# Redesigning a minibinder against a Sphingomonas cobalamin B12-binding domain

Our target is a cobalamin B12-binding domain-containing protein from an unclassified Sphingomonas.

Target sequence: MSVEALLLDLLVPIARRFGDYWEQDRFDFVDVTMGLWRLQEVVHELSARAPIEHGRETGRRALFASVPGDQHTFGTIVIEEVFARGGWVTDRMVQATTSLLVERVADEWFDLVGLTASCSGHTATMPSAIKAMRSVSRNPHLCVMVGGPVFLTDPQMAQRVGADATAPDARMALSVAETWLGARRREARYG

Starting binder: NDDLLEFVQMLKRELYEMFEFFIERARDEFDDDDDFDRRAEDFEEFFEEILELFESLYRRLNR

Structure prediction before any mutation:
């Protein structure tokens, strides 16, 4: 039994079931909010009981946030944990705004920014936020990855918002990010 | 191994505590026994579905 299996095959499905019961009007907002908050504490406890093993550092740095206006944080906590265990240096921005995202990528080097949207109503600002980040990023080859339910149901949405990549879950997100960054390194060698 | 097994036991305790919290909140919210019973049934079904996730994970790891 691995930490990845507990996160992705147990805790994430539990969080998804809270969302399902919310959509079915079987749970109210307080039930779901309190349940997801408790589940976040379970993720913290898992991390404490199974610390990240050294020797896997990639030297890569990622910033994760929910898109501006989206207050659902469980997905960003999970993706941050998965990348950290994959050897990345990670950070998470709480209550992100476009201006805060722009400031962070202008001030610090990131190999990747990951943005999560929980519903289609929160994707409207993503194209301008992504464009703004790219215009000021210290890393001119910043990878912008997007995730969340809206990108699963509309396969062209990631391209429309101007992202470089998307993935169906956190396990695949790490693999996709490494592949994308590996391709950039090969292009740099030929150029 | 032993640390992850202790985590699984802790997680089961956390889920039972969460269930009790939701039941007590529903009891405070609803004066009518029928309304309370329906909300309690939703929590019971949710908890049973989560236990099925545990069993499914256990079966996969025992192969």
């Amino acid at each position: 039994m691995s930490v990845e299996a507990l996160l992705l095959d147990l805790l994430v499905p539990i969080a998804r079931r809270f969302g399902d019961y919310w959509e079915q009007d079987r749970f109210d907002f307080v039930d779901v909010t309190m349940g997801l908050w408790r589940l976040q504490e379970v993720v913290h406890e898992l991390s404490a009981r199974a610390p990240i093993e050294h020797g896997r550092e990639t030297g890569r740095r990622a910033l994760f946030a929910s898109v501006p206006g989206d207050q659902h944080t469980f997905g960003t906590i999970v993706i941050e944990e998965v990348f950290a265990r994959g050897g990345w240096v990670t950070d998470r921005m709480v209550q992100a705004t476009t201006s805060l995202l722009v400031e962070r990528v202008a001030d610090e080097w990131f190999d990747l920014v990951g943005l999560t949207a929980s519903c289609s109503g929160h994707t409207a600002t993503m194209p301008s936020a992504i464009k703004a980040m790219r215009s000021v990023s210290r890393n001119p080859h910043l990878c912008v990855m997007v995730g969340g339910p809206v990108f699963l149901t509309d396969p062209q949405m990631a391209q429309r918002v101007g992202a470089d990549a998307t993935a169906p879950d956190a396990r695949m997100a790490l693999s996709v990010a490494e592949t994308w960054l590996g391709a950039r390194r090969r292009e740099a060698r030929y150029g | 191994n032993d640390d992850l097994l202790e985590f699984v036991q802790m997680l089961k305790r956390e889920l039972y505590e969460m269930f009790e919290f939701f039941i007590e909140r529903a009891r405070d919210e609803f004066d009518d026994d029928d309304d309370f019973d329906r909300r309690a049934e939703d929590f019971e079904e949710f908890f049973e579905e989560i236990l099925e996730l545990f069993e499914s994970l256990y079966r996969r790891l025992n192969r």

Every structure and binding outcome here comes from computation, and none has been measured.

## Trial 1: F46Y

We begin in the binder's second helix with F46Y. The original phenylalanine lies against the target's R17, F18, Y21 and F27, and its backbone hydrogen-bonds to Y21. When we evaluate the substitution, it is predicted to hurt binding.

Tyrosine keeps those contacts and even adds a hydrogen bond to the backbone of the target's I14. That bond may not repay the cost of burying a hydroxyl among mostly nonpolar neighbours. The starting design remains the running best.

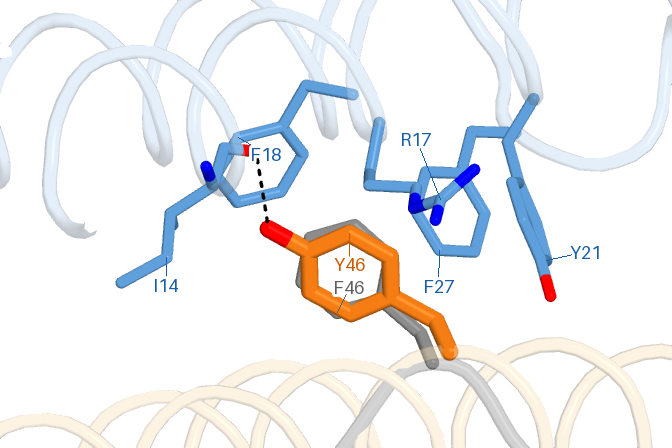
F46Y is shown with the old side chain in gray, the new one in orange and the target's I14, R17, F18, Y21 and F27 in blue. Here and below, any dashes link polar atoms that lie close in one sampled model; the discussion ignores those that don't recur across predictions.

## Trial 2: R25Y

Now to the first helix, where the binder's R25 forms salt bridges with the target's D28 and D31 and rests on V30. Owing to R25Y, the modelled complex weakens.

Tyrosine still reaches V30, but the salt bridges disappear, and a little extra packing in the second helix does not compensate. This acidic patch probably needs a positive partner, so we keep arginine.

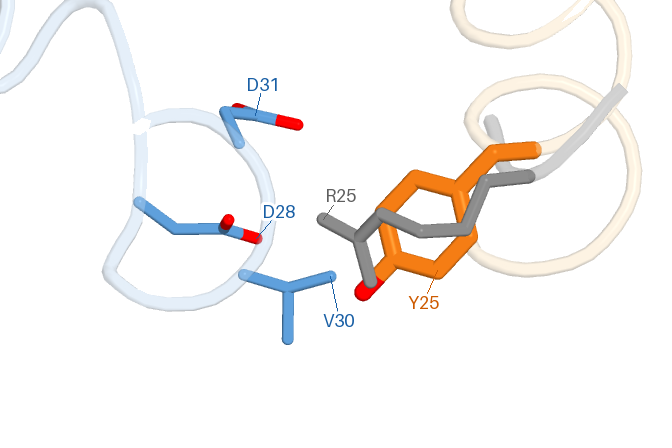
R25Y is shown near the target's D28, V30 and D31.

## Trial 3: F43E+L53E

F43E+L53E puts two acids into the second helix. The binder's F43 sits against the target's F27 and D31, while L53 touches the target's P13. With both substitutions in place, the binder is expected to bind less well.

E53 trades its P13 contact for a salt bridge with the target's R17. E43 still touches F27 but brings a negative charge close to D31. Repulsion is a plausible cause, as is the lost nonpolar packing, and we cannot separate them. Neither substitution is kept.

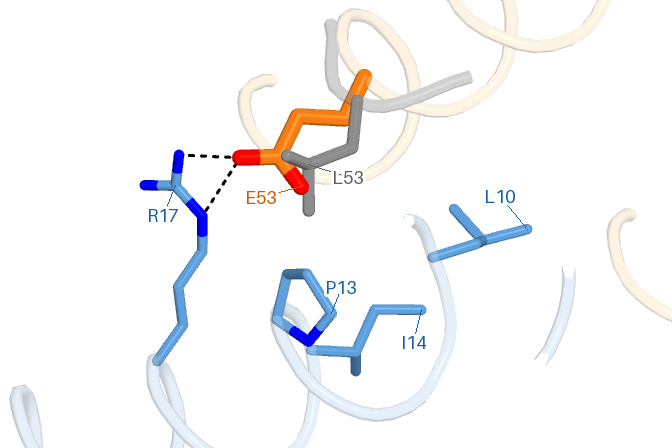
L53E is shown with the target's L10, P13, I14 and R17.

## Trial 4: F46L

We return to the binder's F46, among the target's R17, F18, Y21 and F27. Introducing F46L sharply lowers the predicted affinity.

Leucine touches the same residues, but the backbone hydrogen bond to Y21 is gone. A smaller, branched side chain probably fills this aromatic site less well than a flat ring. Taken with the tyrosine result, this suggests the site prefers a ring with no polar tip. Phenylalanine stays.

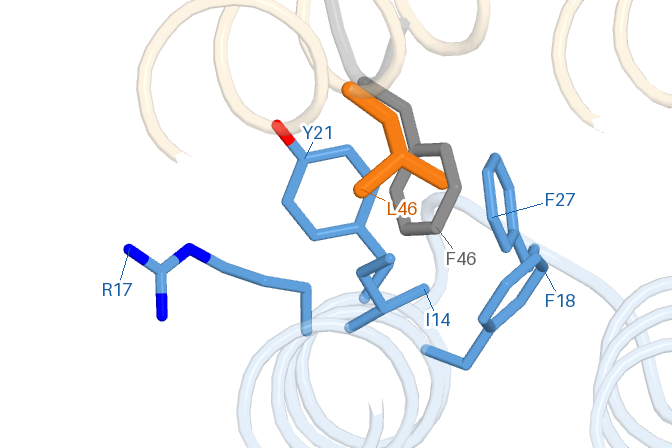
F46L is shown among the target's I14, R17, F18, Y21 and F27.

## Trial 5: E6D+F21D

E6D+F21D alters the first helix, where E6 pairs with the target's R49 and F21 lies on the target's M34. The computed binding is about the same as for the running best.

The shorter D6 only grazes R49, while D21 swaps the M34 contact for a salt bridge with the target's R38. The binder's F22 also loses touch with the target's D31. Gains and losses may cancel, or each may be small. We leave the pair behind.

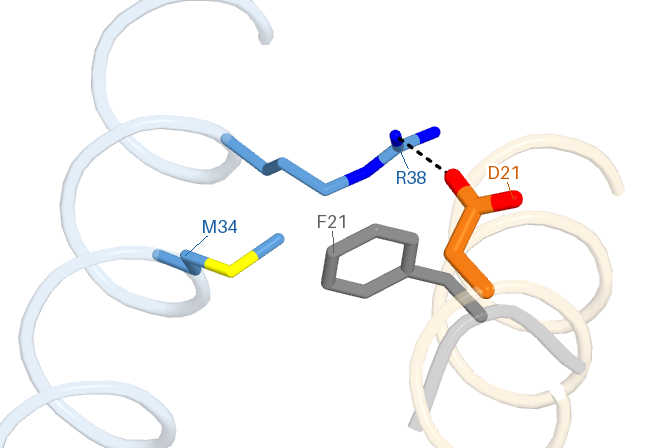
F21D is shown beside the target's M34 and R38.

## Trial 6: D3S+V8L

Near the start of the first helix we try D3S+V8L. The binder's D3 hardly reaches the target's R49, and V8 touches the target's M1. The variant's predicted affinity is maintained.

S3 hydrogen-bonds to the backbone of R49, and L8 shifts onto the target's L6. This end of the helix seems to accept different contacts without rewarding them, and we continue from the starting design.

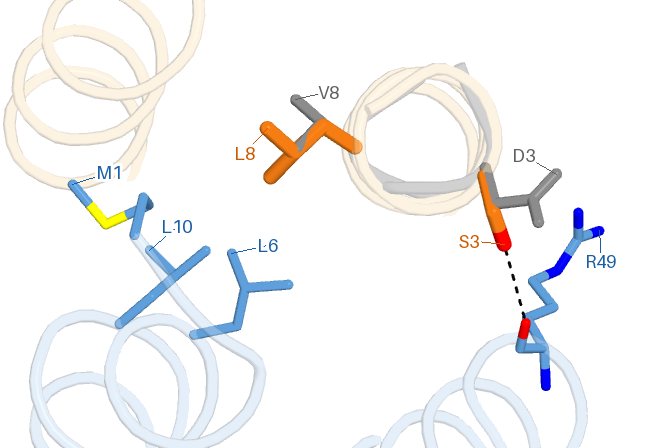
D3S+V8L is shown with the target's M1, L6, L10 and R49.

## Trial 7: M18L+F22M

M18L+F22M changes neighbouring turns of the first helix. The binder's M18 contacts the target's F18 and R38, and F22 contacts the target's F18 and D31. Our evaluation predicts that the pair helps binding.

L18 now settles on the target's M34, and M22 on F27 and D31. Elsewhere, the binder's V8 gains the target's L6 and I50 gains R17, while the binder's E6 and M10 lose R49 and E45. Flexible methionine and compact leucine may fit this surface better together, though neither can take the credit alone. This design becomes the running best.

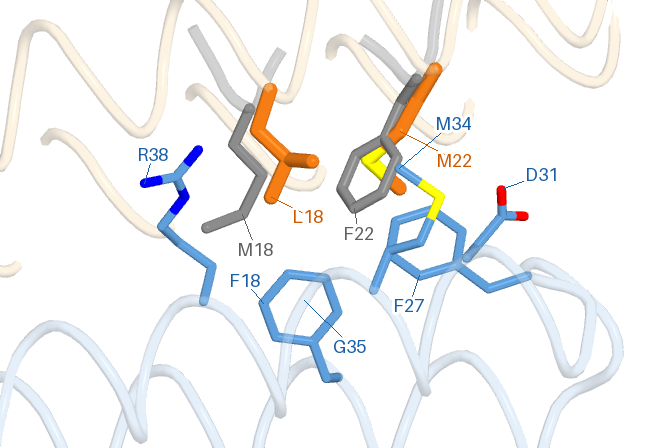
M18L+F22M is shown against the target's F18, F27, D31, M34, G35 and R38.

## Trial 8: E45R

E45R reverses a charge on the second helix, where the binder's E45 forms a salt bridge with the target's R26. In the model, the complex holds together about as before.

The new arginine puts a like charge near R26, with no evident penalty. Perhaps these long side chains are exposed enough for water to screen them. We do not carry the substitution forward.

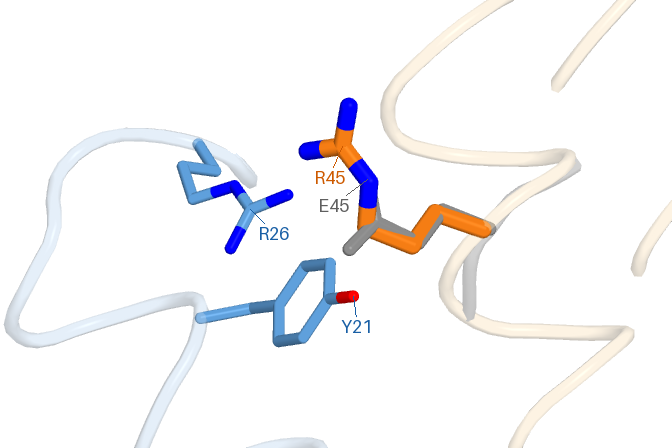
E45R is shown near the target's Y21 and R26.

## Trial 9: D42N

The binder's D42 also pairs with the target's R26 and packs against it. With D42N in place, the binder is expected to bind about equally well.

Asparagine keeps the packing and replaces the salt bridge with hydrogen bonds to R26, including its backbone. A neutral polar group apparently serves as well as a charge here. The running best keeps aspartate.

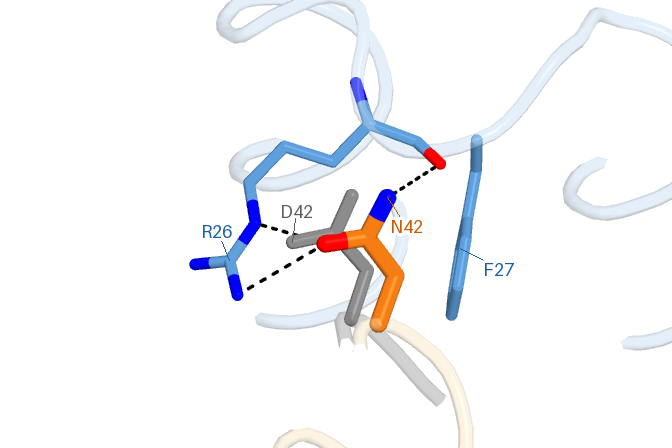
D42N is shown beside the target's R26 and F27.

## Trial 10: N1L+E29N

In N1L+E29N, the binder's terminal N1 only brushes the target's M1, and E29, in the first helix, sits near the like-charged D28 of the target. Introducing the pair lowers the predicted affinity.

L1 remains marginal, N29 has no stable target contact, and the binder's R39 gains a hydrogen bond to the backbone of the target's R26. Removing a repulsion might seem helpful, so the contacts do not explain this result. Both substitutions are dropped.

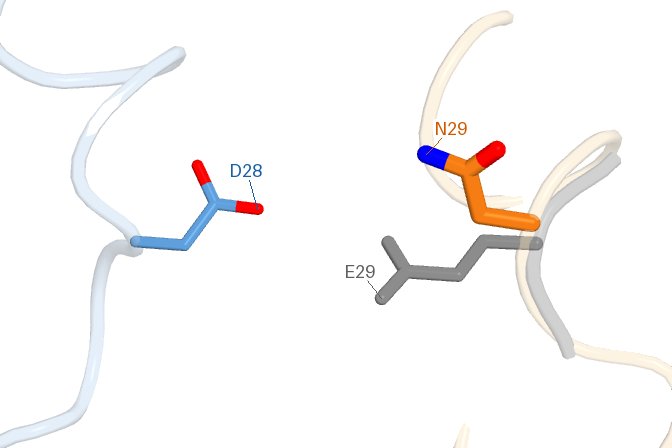
E29N is shown near the target's D28.

## Trial 11: M22I

M22I revisits the methionine in the first helix, which lies against the target's F27 and D31. Relative to the running best, the computed binding is far weaker.

Isoleucine loses F27 and scarcely reaches D31, and the binder's V8 comes away from the target's L6. Phenylalanine and methionine both reach the target from this position, so a shorter side chain branched near the backbone probably cannot span the gap. Methionine stays.

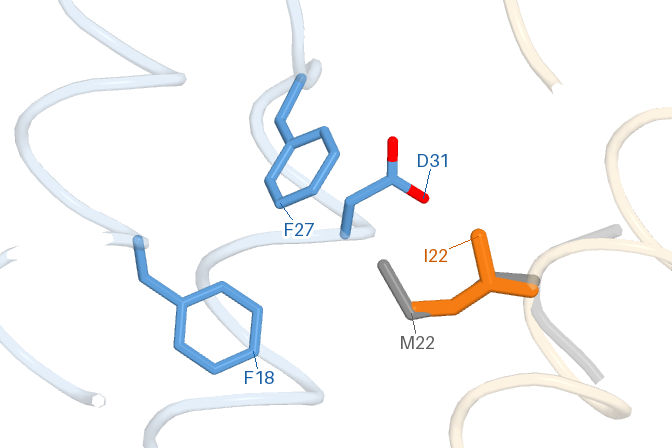
M22I is shown with the target's F18, F27 and D31.

## Trial 12: F54I

Further along the second helix, the binder's F54 rests on the target's L10, and we try F54I. The variant's predicted affinity increases.

Isoleucine keeps the L10 contact, and the differences appear in the first helix. There E6 regains its salt bridge with the target's R49 and M10 packs against the target's V42 and E45, while L4 and F7 give up some contacts. The smaller side chain may let both helices settle differently onto the target. F54I joins M18L+F22M in the running best.

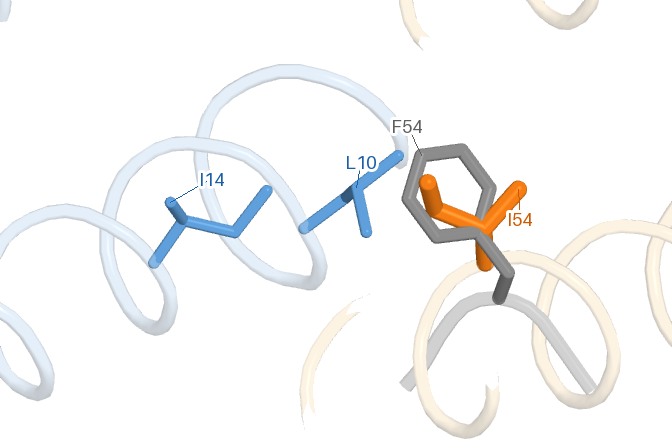
F54I is shown beside the target's L10 and I14.

## Trial 13: F43T

F43T removes the binder's ring that lies against the target's F27 and D31. On evaluation, it is predicted neither to help nor to hurt binding.

Threonine makes only slight contact with F27, but the binder's R39 gains a salt bridge with the target's D28 and a hydrogen bond to the backbone of R26. So the ring looks dispensable, and the loss in trial 3 more likely reflects the added charge at 43, L53E, or both. We keep F43.

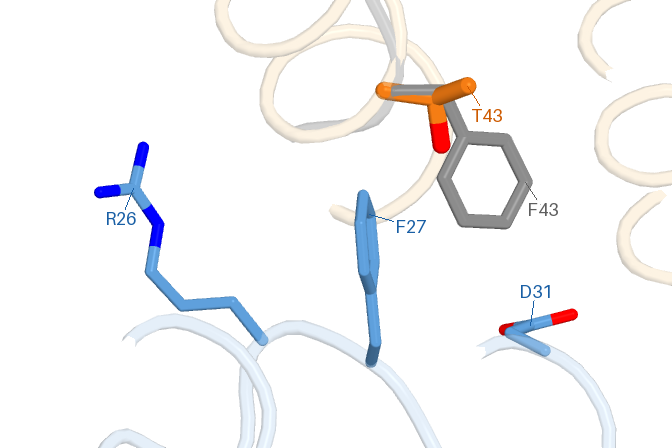
F43T is shown with the target's R26, F27 and D31.

## Trial 14: E45R+L57R

E45R+L57R adds two arginines to the second helix. The binder's E45 pairs with the target's R26, and L57 covers the target's L6, D9 and L10. The modelled complex stays about as strong as before.

R45 again sits near R26. R57 loses L6 but packs on D9 and L10 and hydrogen-bonds to the backbone of D9, while the binder's R60 loses its salt bridge to D9. Arginine's long nonpolar stem may partly stand in for leucine. The running best is unchanged.

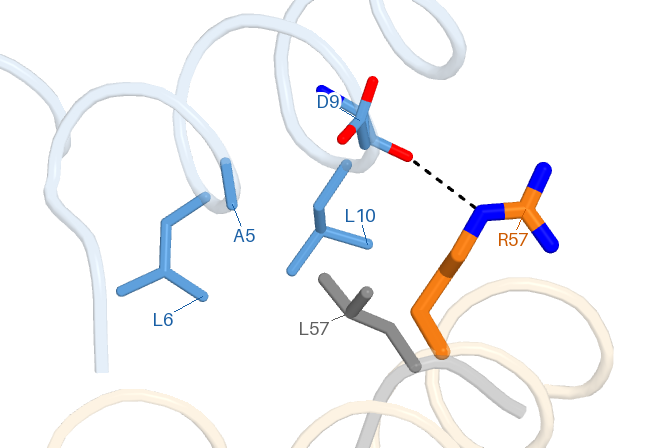
L57R is shown against the target's A5, L6, D9 and L10.

## Trial 15: D42N

We try D42N again, now with I54 in the binder, and with D42 still packed against and paired with the target's R26. The binder is expected to hold the target about as well as the running best does.

Hydrogen bonds to R26 again replace the salt bridge, and the binder's R39 picks up the target's D28. Both backgrounds suggest that this charge is optional. We leave D42 in place.

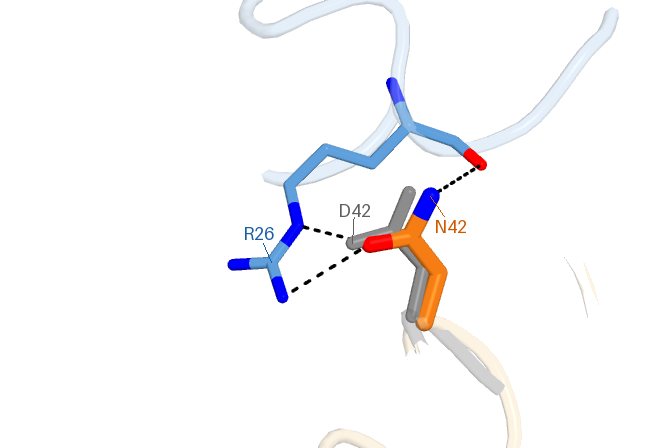
D42N is shown next to the target's R26.

## Trial 16: F21E

In the first helix, F21 now lies across the target's V30 and M34. Introducing F21E leaves the predicted affinity about where it is.

Glutamate gives up that packing for a salt bridge with the target's R38, much as aspartate does in trial 5, and the binder's M22 takes up contact with M34. Position 21 seems able to use either nonpolar packing or a charge pair. We keep phenylalanine.

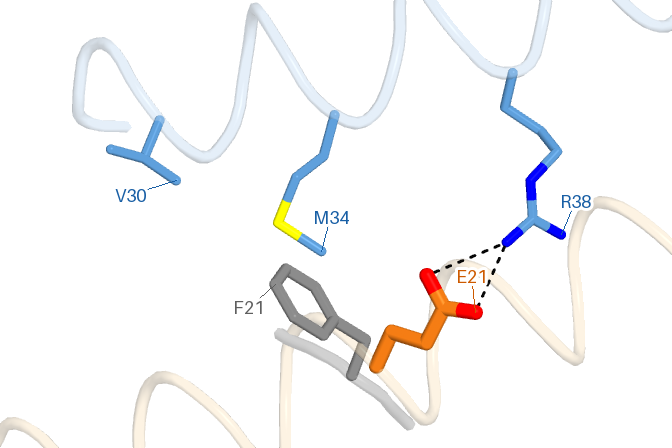
F21E is shown with the target's V30, M34 and R38.

## Trial 17: L15M

L15M changes a first-helix leucine that has no consistent contact with the target. The computed binding is essentially unchanged from the running best.

Methionine just brushes the target's L39, and the binder's I50 loses its contact with the target's R17. The new contact is probably too slight to matter, and the substitution is not kept.

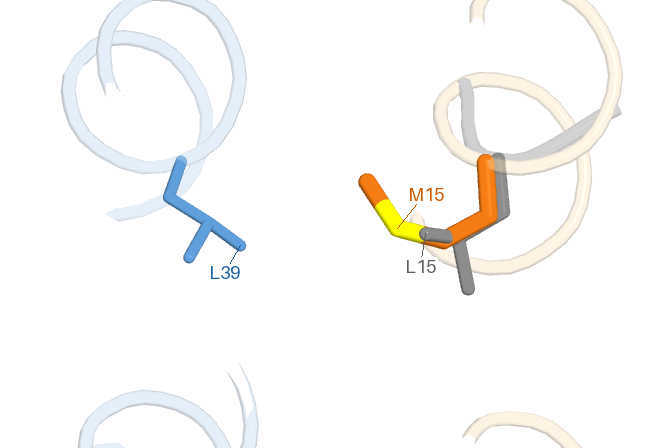
L15M is shown near the target's L39.

## The resulting design: M18L+F22M+F54I

The best design overall carries M18L+F22M+F54I. It is predicted to bind better than the starting design, and its interface is modelled with confidence.

Final binder: NDDLLEFVQMLKRELYELFEFMIERARDEFDDDDDFDRRAEDFEEFFEEILELIESLYRRLNR

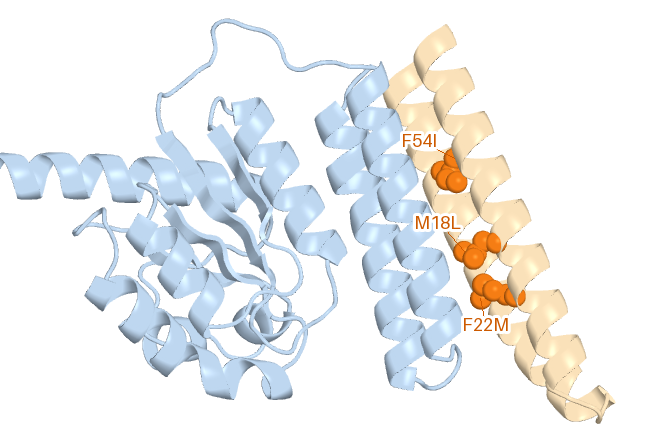
The whole final complex is shown with the target in pale blue, the binder in pale orange and the side chains that differ from the start as orange spheres.

## What this target wants from a binder

The predictions favor two helices laid over a largely nonpolar surface with charged edges. The clearest preferences are phenylalanine at binder position 46, among the target's R17, F18, Y21 and F27; a long, flexible methionine at 22, reaching F27 and D31; and arginine at 25, pairing with D28 and D31.

They also favor moderate aliphatic side chains: isoleucine at binder position 54, on the target's L10, and leucine at 18, tested only alongside M22, which in the final model touches the target's F18, M34, G35 and R38. The binder's F7, L11 and I50 extend the nonpolar contact but are untested.

Binder positions 15, 21, 42 and 45 tolerate the substitutions tried, as does 43 with threonine. The predictions argue against leucine or tyrosine at 46, isoleucine at 22, tyrosine at 25, and the pairs F43E+L53E and N1L+E29N. Across these models, an extra hydrogen bond or salt bridge is no guarantee of improvement, and the predicted gains come from reshaping nonpolar side chains already at the interface.